Target: DUF5615 domain-containing protein, from a marine sediment metagenome

Target sequence: MKLYRIFTENVNYQNITERLDIHFPNGYTIINANGARQGQREKSLIIEIVINSPVAFYKPVEQFVYWLKKFNEQDAVLLEVIECESRLL

Starting binder sequence: SEELERQLEEEVDKLAEKALSEFKDILADPSTTEPHYRISKEVTVMGSRYDLYVAVIKEDDGSLEPVINVNDLD

Computed backbone of the complex, before any changes:
């Protein structure tokens, strides 16, 4: 299974969480972060989603990111994909 | 496998069509306050169990967008 990390600006937080609830009903985690780039401070969100999908014909993270980029008017969103083992106990 | 993906895609397409049909009128009703509705179905394909989810979202332009999840239950 894979851990997906989406790095985005911390804007429209409520709209982001409402949409995440629809795309990822099994859950997600949001981490508030502070970054800096080229001398500018930036508030950001790190959205973490664990996906155990057997198929590649649908891409739920890409579907959410497509919406996010349009809604937040962002040209790019950083996505990290990490191989993991995750279990609910 | 390509056959597993083909059969799962067929099952997802059926569920998405059903969800769009079932939710079209309620999402078009101006008295409806919920912006989305979803259904799920457990299927067995090639001896393995999967949970299929489809949510239908009403977008700002009035279009209906299906959102899909497939989870391995085994």
């Amino acid at each position: 299974m894979k851990l997906y990390r989406i790095f985005t600006e911390n804007v429209n937080y409520q709209n982001i969480t409402e949409r995440l609830d629809i795309h990822f009903p099994n859950g997600y985690t949001i981490i508030n972060a502070n970054g800096a780039r080229q001398g500018q401070r930036e508030k950001s969100l790190i959205i973490e989603i664990v996906i155990n999908s057997p198929v590649a014909f649908y891409k739920p993270v890409e579907q959410f990111v497509y919406w996010l980029k349009k809604f937040n008017e962002q040209d790019a969103v950083l996505l990290e994909v990490i191989e993991c083992e995750s279990r609910l106990l | 496998s390509e056959e597993l993906e083909r059969q799962l895609e067929e099952e997802v397409d059926k569920l998405a069509e059903k969800a769009l049909s079932e939710f079209k009128d309620i999402l078009a009703d101006p008295s409806t306050t919920e912006p989305h509705y979803r259904i799920s179905k457990e299927v067995t394909v090639m001896g393995s169990r999967y949970d299929l989810y489809v949510a239908v979202i009403k977008e700002d332009d009035g279009s209906l967008e299906p959102v899909i999840n497939v989870n391995d239950l085994d």

All structures and binding outcomes here are computer predictions, not measurements.

## Variant 1: V12Q

For V12Q, predicted binding to the target is lower. Val12, in the binder's first helix, rests against the target's Phe57, whereas glutamine finds no stable partner. The binder's Leu8 and Glu9 also leave Phe57, and its Val70 stops packing on the target's Tyr58. A longer, polar side chain probably fits poorly beside these aromatic rings. The starting design remains the current lead.

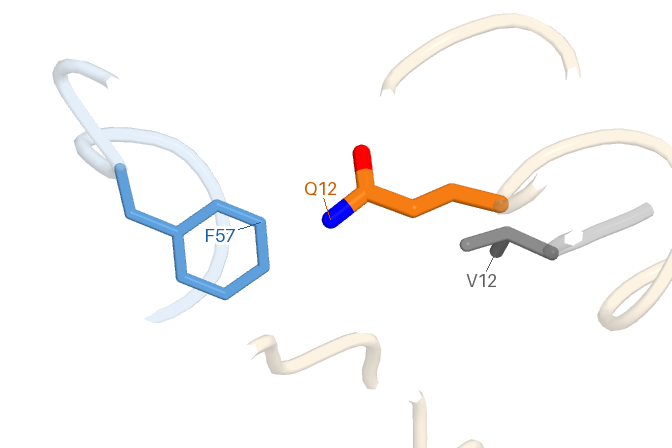
V12Q beside the target's Phe57, with the old side chain in gray, the new one in orange and target residues in blue. In every panel, a dashed line is a polar contact in that particular model; only those that persist from model to model count as bonds in the text.

## Variant 2: E9K

The binder bearing E9K is predicted to stick to the target better than the current lead. Helix position 9 lies against the target's Phe57 with either side chain, but lysine's long hydrocarbon stem and positive charge may suit an aromatic ring better than glutamate does. Hydrogen bonds also appear from the binder's Glu5 to the backbone of the target's Ala56, and from the binder's Glu65 to the target's Gln63. E9K is carried forward.

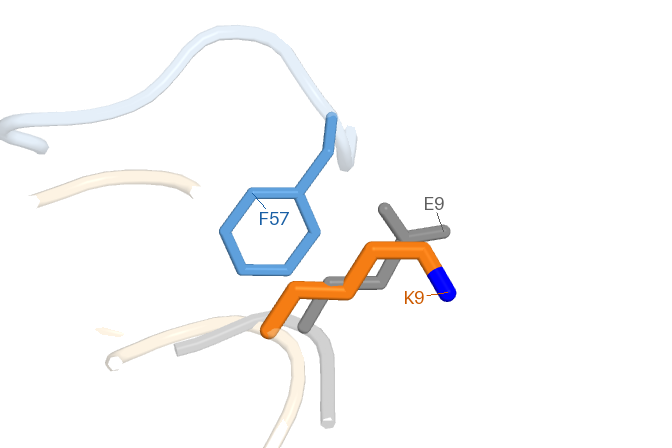
E9K and the target's Phe57.

## Variant 3: I68L

Relative to the current lead, I68L seems in the model to leave complex formation unaffected. Position 68, on the binder's third strand, packs against the target's Tyr58 as either isoleucine or leucine, and the binder's Leu8 picks up a contact with the target's Pro54. In this setting, hydrophobic side chains of equal size appear interchangeable. The lead keeps Ile68.

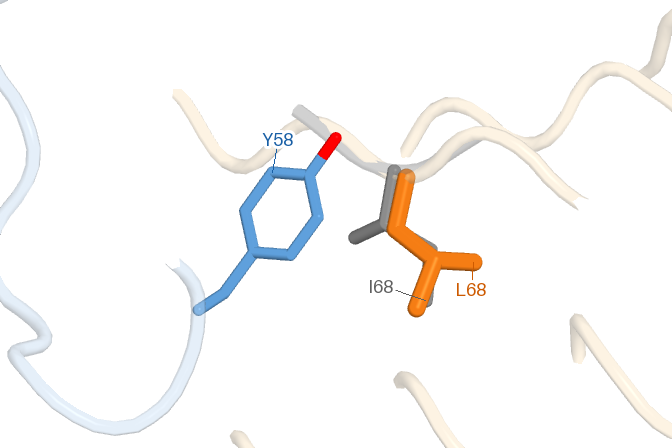
I68L and the target's Tyr58.

## Variant 4: V12A

Provided V12A is present, the binder's hold on the target is expected to tighten. Where valine touches the target's Phe57, alanine sits against its Tyr58. That tyrosine gains hydrogen bonds with the binder's Asp13 and Lys9 backbone, while giving up one with the binder's Val70 backbone. The binder's Leu8 leaves Phe57, and its Arg38 bonds to the backbone of the target's Asp21.

The smaller side chain probably makes room for Tyr58 to settle against the helix, which would also fit the poorer result with glutamine. V12A joins E9K in the current lead.

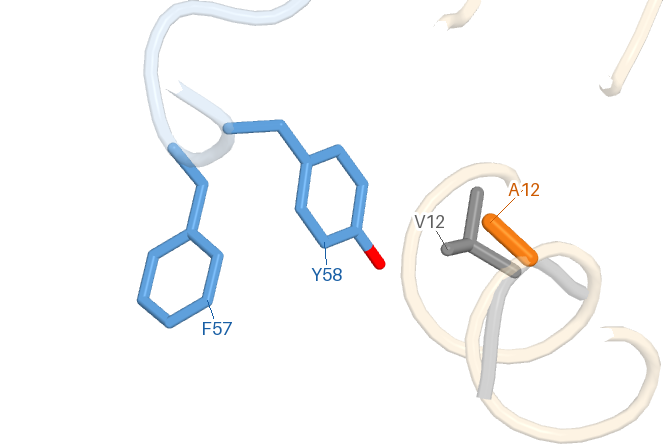
V12A with the target's Phe57 and Tyr58.

## Variant 5: D51Q

Relative to the current lead, D51Q does not alter the predicted association with the target. Neither aspartate nor glutamine at this position on the binder's second strand makes a lasting contact with the target, which is probably why removing the charge matters so little. The mutation is not kept.

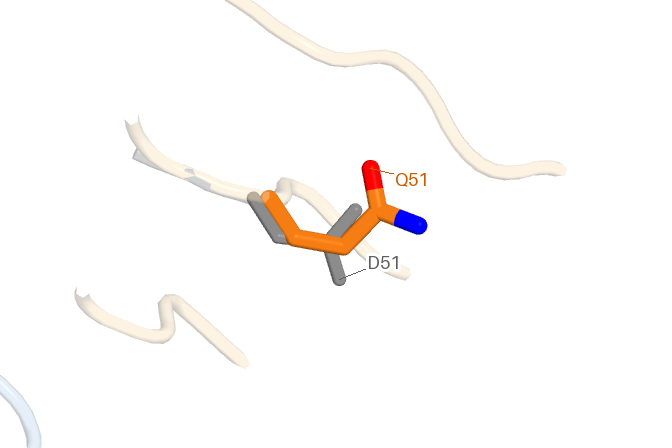
D51Q, with no target residue near enough to be drawn.

## Variant 6: E5F

Should the binder carry E5F, its predicted affinity for the target falls. Glu5, in the first helix, both leans on the target's Val55 and hydrogen-bonds to the backbone of its Ala56. Phenylalanine keeps the packing but has no polar group to make the bond, a likely part of the cost. The binder's Arg38 also lets go of the target's Asp21 and Ile22, and its Val70 leaves the target's Pro54. Glu5 stays.

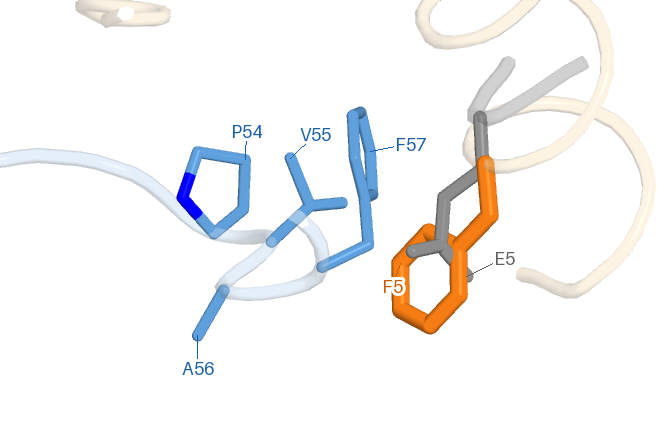
E5F with the target's Pro54, Val55, Ala56 and Phe57.

## Variant 7: L8F

For L8F, computed binding to the target is much lower. The binder's Leu8 fits against the target's Pro54 and Val55, while phenylalanine trades Pro54 for the target's Phe57. The binder's Glu5 comes off Val55, and its Arg38 loses the target's Asp21 and Ile22. The ring may be too bulky for this spot, shifting how the helix meets the target's loop. The lead retains Leu8.

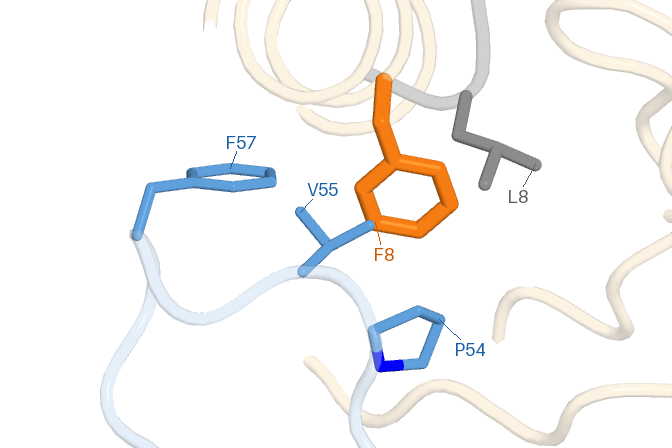
L8F with the target's Pro54, Val55 and Phe57.

## Variant 8: V70Q

The binder bearing V70Q is predicted to stick to the target far worse than the current lead. Val70, on the third strand, nestles among the target's Pro54, Val55 and Tyr58 while its backbone hydrogen-bonds to the target's Ser53. Glutamine still bonds to Ser53 but loses all of that packing. The binder's Lys9 loses its bond to Tyr58, and its Arg38 trades its usual contacts for a bond to the backbone of the target's Ile22. This site appears to need a compact, nonpolar side chain, and Val70 is kept.

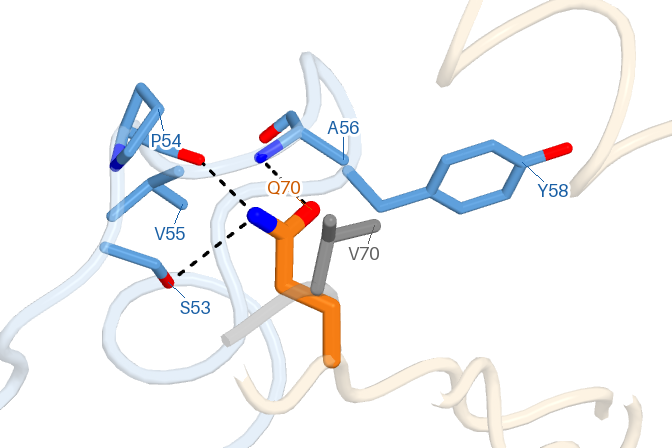
V70Q with the target's Ser53, Pro54, Val55, Ala56 and Tyr58.

## Variant 9: K9N, A12T and E59L

Relative to the current lead, K9N, A12T and E59L together seem in the model to strongly disfavor complex formation. In the lead, the binder's Lys9 and Ala12 engage the target's Phe57 and Tyr58, and Glu59 on its second strand forms a salt bridge with the target's Arg19. The variant cannot be placed reliably on the target, so its contacts are unknown. Shortening position 9, enlarging position 12 and removing the charge at 59 could each contribute, but their effects cannot be separated. None is adopted.

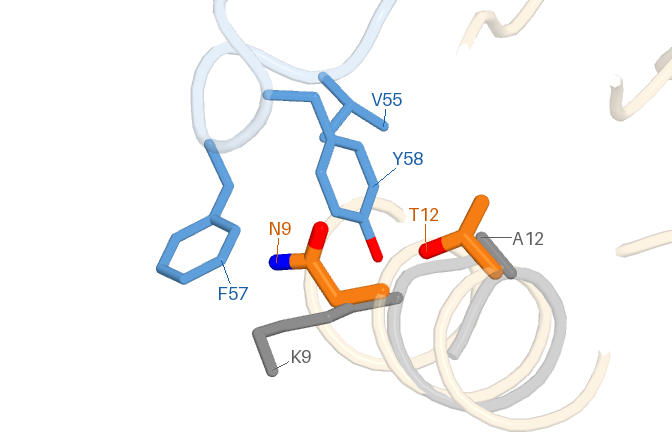
K9N and A12T, with the variant overlaid on the earlier design's pose, near the target's Val55, Phe57 and Tyr58.

## Variant 10: Y53P

Provided Y53P is present, the binder's hold on the target is expected to loosen sharply. Tyr53 reaches from the binder's second strand to pack on the target's Pro25 and hydrogen-bond to the backbone of its Ile22. Proline does neither. It also lacks the backbone NH used in strand pairing, so it may disturb the binder's own sheet. Tyr53 remains in the lead.

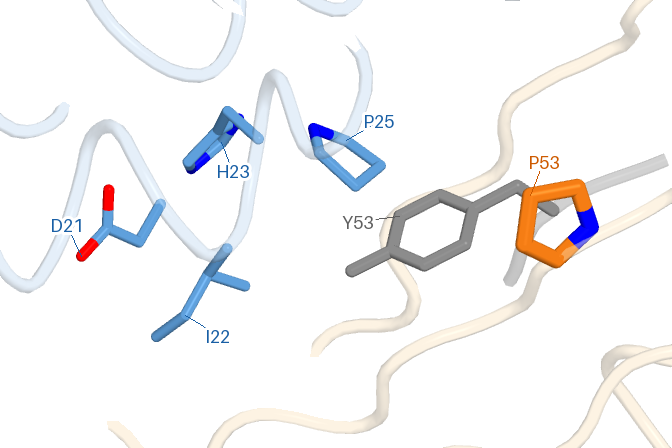
Y53P with the target's Asp21, Ile22, His23 and Pro25.

## Variant 11: I57T

Relative to the current lead, I57T leaves the computed association with the target about the same. Ile57, on the binder's second strand, touches the target's Arg19 and Ile22, and the smaller threonine reaches only Arg19. The binder's Ala55 now contacts Ile22, which may compensate. The bond from the binder's Arg38 to the target's Asp21 disappears without evident cost. The lead is unchanged.

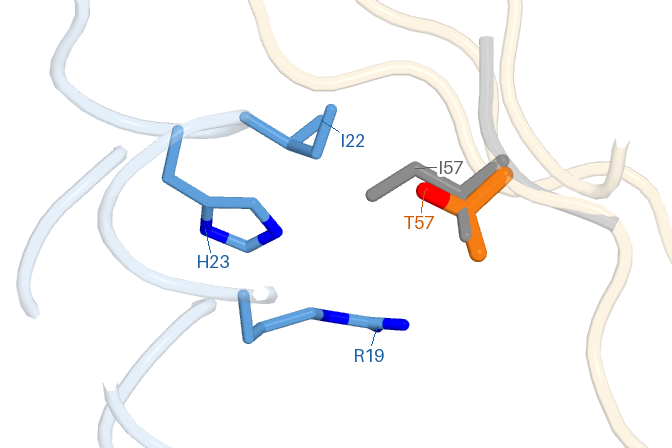
I57T with the target's Arg19, Ile22 and His23.

## Variant 12: E65D

Should the binder carry E65D, its predicted affinity for the target holds steady. Glu65, on the third strand, makes a salt bridge with the target's Arg19 and a hydrogen bond with its Gln63. The shorter aspartate maintains neither, which suggests that these polar contacts add little, perhaps because water competes for them. The mutation is not carried forward.

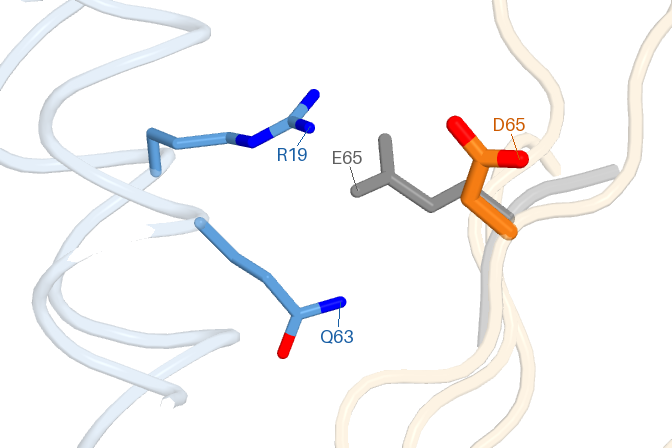
E65D with the target's Arg19 and Gln63.

## Variant 13: N71L

For N71L, modelled binding to the target is lower. Asn71, on the binder's third strand, only brushes the target's Asn26, Ile51 and Asn52, and leucine just grazes Asn26. The clearer changes are in its neighbors: the binder's Asp72 loses its backbone-to-backbone hydrogen bond with Asn52, and its Asn69 moves from the target's Pro60 to Pro25. The binder's Arg38 also leaves the target's Ile22. Leucine may unsettle the end of the strand in these fairly polar surroundings. Asn71 stays.

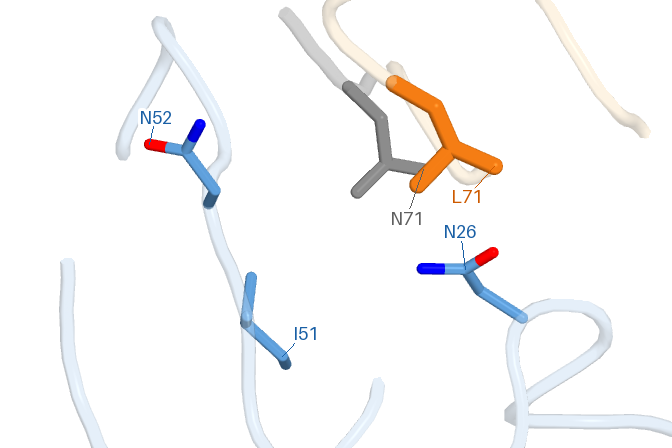
N71L with the target's Asn26, Ile51 and Asn52.

## Variant 14: E59Y

The binder bearing E59Y is predicted to stick to the target worse than the current lead. Tyrosine lies against the target's Arg19 and hydrogen-bonds to it, but cannot reproduce the salt bridge made by the binder's Glu59. Unlike at position 65, the charge pairing seems to matter here. The lead keeps its glutamate.

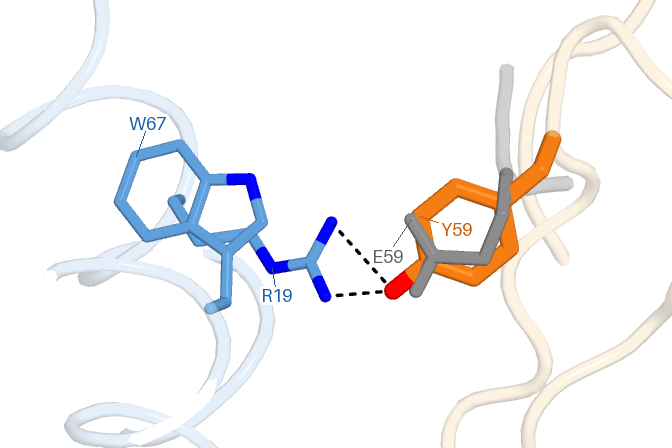
E59Y with the target's Arg19 and Trp67.

## Variant 15: L4A, H36N and R38E

Relative to the current lead, the combination of L4A, H36N and R38E seems in the model to greatly disfavor complex formation. In the binder's first helix, alanine gives up the light touch of Leu4 on the target's Pro54. On its first strand, Asn36 packs on the target's Ile22 as histidine does, but Glu38 loses arginine's contacts with Ile22 and the backbone of the target's Asp21. The binder's Tyr53 also loses its bond to Ile22, and its Asn69 leaves the target's Pro60.

A negative charge near Asp21 is a plausible cause, though no mutation is tested alone. All three are dropped.

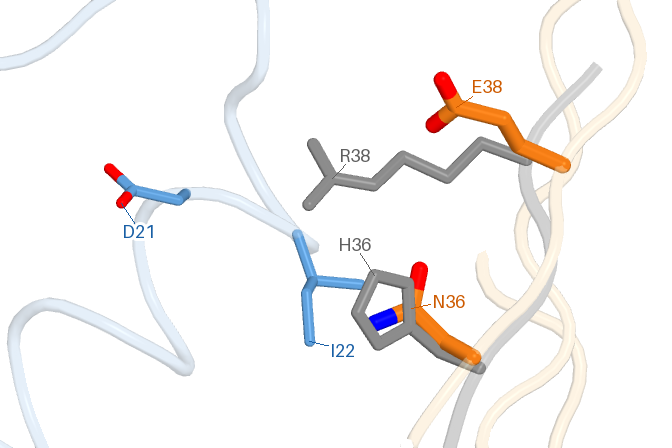
R38E and H36N with the target's Asp21 and Ile22.

## Variant 16: I68L with Ala12 in place

Provided I68L is present, the binder's hold on the target is expected to loosen. Leucine retains isoleucine's contact with the target's Tyr58 and adds one with its Phe57. The binder's Leu4 and Glu5 gain contacts along the target's Val55 to Phe57, but its Lys9, Ala12 and Asp13 all lose their interactions with Tyr58.

The same mutation is neutral in variant 3, before V12A brings in those interactions. Leucine's different branching probably conflicts with the way Tyr58 now sits, so a substitution's effect can depend on its neighbors. Ile68 is retained.

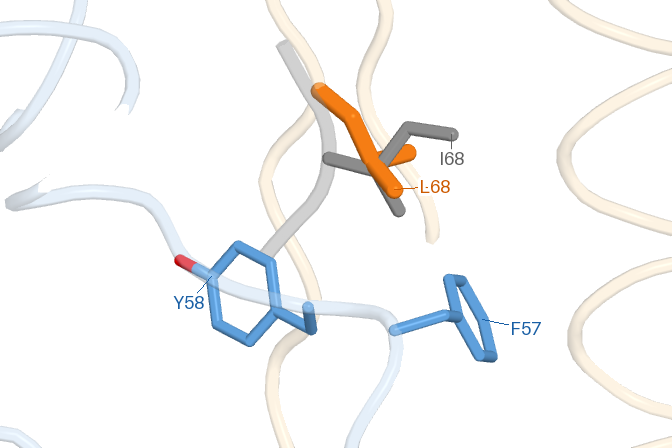
I68L with the target's Phe57 and Tyr58.

## Variant 17: K9F

Relative to the current lead, K9F greatly weakens the predicted association with the target. Like lysine, phenylalanine packs on the target's Phe57, but the binder's backbone at position 9 no longer bonds to the target's Tyr58. The binder's Ala12 and Asp13 lose Tyr58 too, and its Arg38 loses the target's Asp21. New contacts from the binder's Leu4, Ile68 and Val70 do not make up for this. A rigid ring may displace the target's loop where a flexible lysine accommodates it. Lys9 stays.

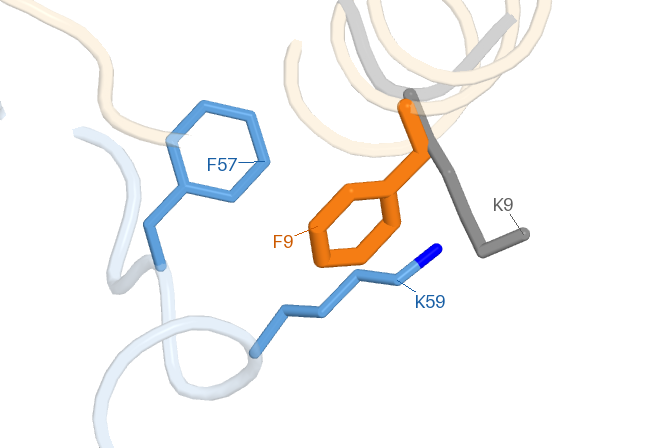
K9F, with the earlier binder overlaid on the new pose, near the target's Phe57 and Lys59.

## Variant 18: I68F

Should the binder carry I68F, its predicted affinity for the target falls steeply. Phenylalanine still packs on the target's Tyr58, but the binder's Lys9 loses its backbone bond to that residue, and its Arg38 separates from the target's Asp21 and Ile22. Together with the leucine result, this suggests that the space beside Tyr58 is sensitive to both shape and bulk. The lead again keeps Ile68.

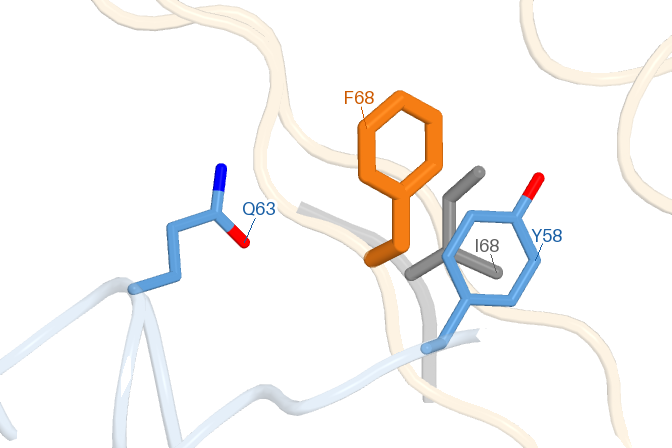
I68F with the target's Tyr58 and Gln63.

## Variant 19: E65F, P66E and D72S

For E65F, P66E and D72S together, predicted binding to the target is higher. All three lie on the binder's third strand. Phe65 exchanges glutamate's polar links to the target's Arg19 and Gln63 for packing against the target's His23, Gln63, Tyr66 and Trp67. The binder's Glu66 and Ser72 preserve their predecessors' backbone hydrogen bonds, to the target's Gln63 and Asn52 respectively. The target's Pro54 gains the binder's Leu4 and loses its Val70, and the binder's Arg38 no longer bonds to the target's Asp21.

A ring set into a largely aromatic patch is a plausible source of the gain, but the mutations are only tested together, so none can be credited alone. All three are carried forward.

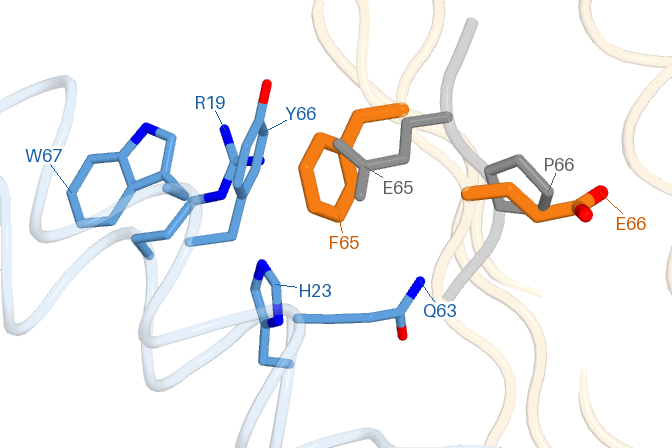
E65F and P66E with the target's Arg19, His23, Gln63, Tyr66 and Trp67.

## Final design

Variant 19 is the best design overall. It carries E9K, V12A, E65F, P66E and D72S, and is predicted to bind far better than the starting design, with a confidently modelled interface.

Final binder sequence: SEELERQLKEEADKLAEKALSEFKDILADPSTTEPHYRISKEVTVMGSRYDLYVAVIKEDDGSLFEVINVNSLD

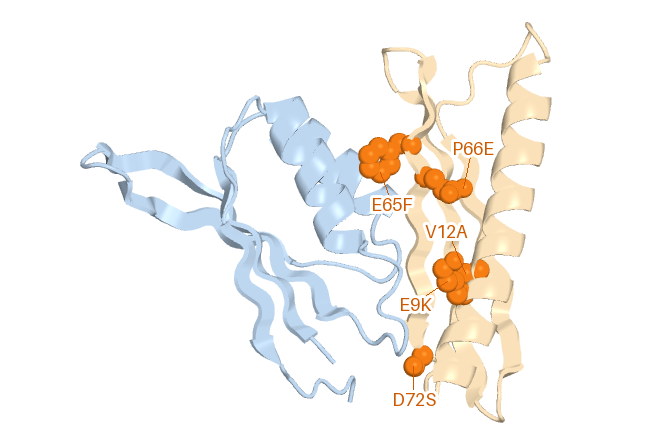
The whole final complex, with the target in pale blue, the binder in pale orange and side chains that differ from the start as orange spheres.

## What this target wants from a binder

The predictions favor a close fit around the target's loop from Ser53 to Tyr58. On the binder's helix, that means a glutamate at 5 to bond to the loop's backbone, leucine at 8, a flexible lysine at 9 and a small alanine at 12, with Asp13 bonding to the target's Tyr58. The binder's third strand completes the fit with the compact, branched Ile68 and Val70. Phenylalanine at binder positions 5, 8, 9 or 68 is disfavored, as is glutamine at 12 or 70 and, once Ala12 is present, leucine at 68.

Around the target's Arg19 to Pro25, the predictions favor the binder's Tyr53 over proline, for its ring and hydrogen bond, and an acidic residue at 59 to pair with Arg19. Asparagine is preferred to leucine at binder position 71. Positions 51 and 57 tolerate the substitutions tried, and the binder's Arg38 need not bond to the target's Asp21, though reversing its charge may be risky.

The place where an added ring appears welcome is binder position 65, facing the target's His23, Tyr66 and Trp67, although that evidence comes only in combination with Glu66 and Ser72. Elsewhere, the predictions favor side chains that preserve the existing hydrogen bonds and leave the target's Tyr58 room to settle between the binder's helix and sheet.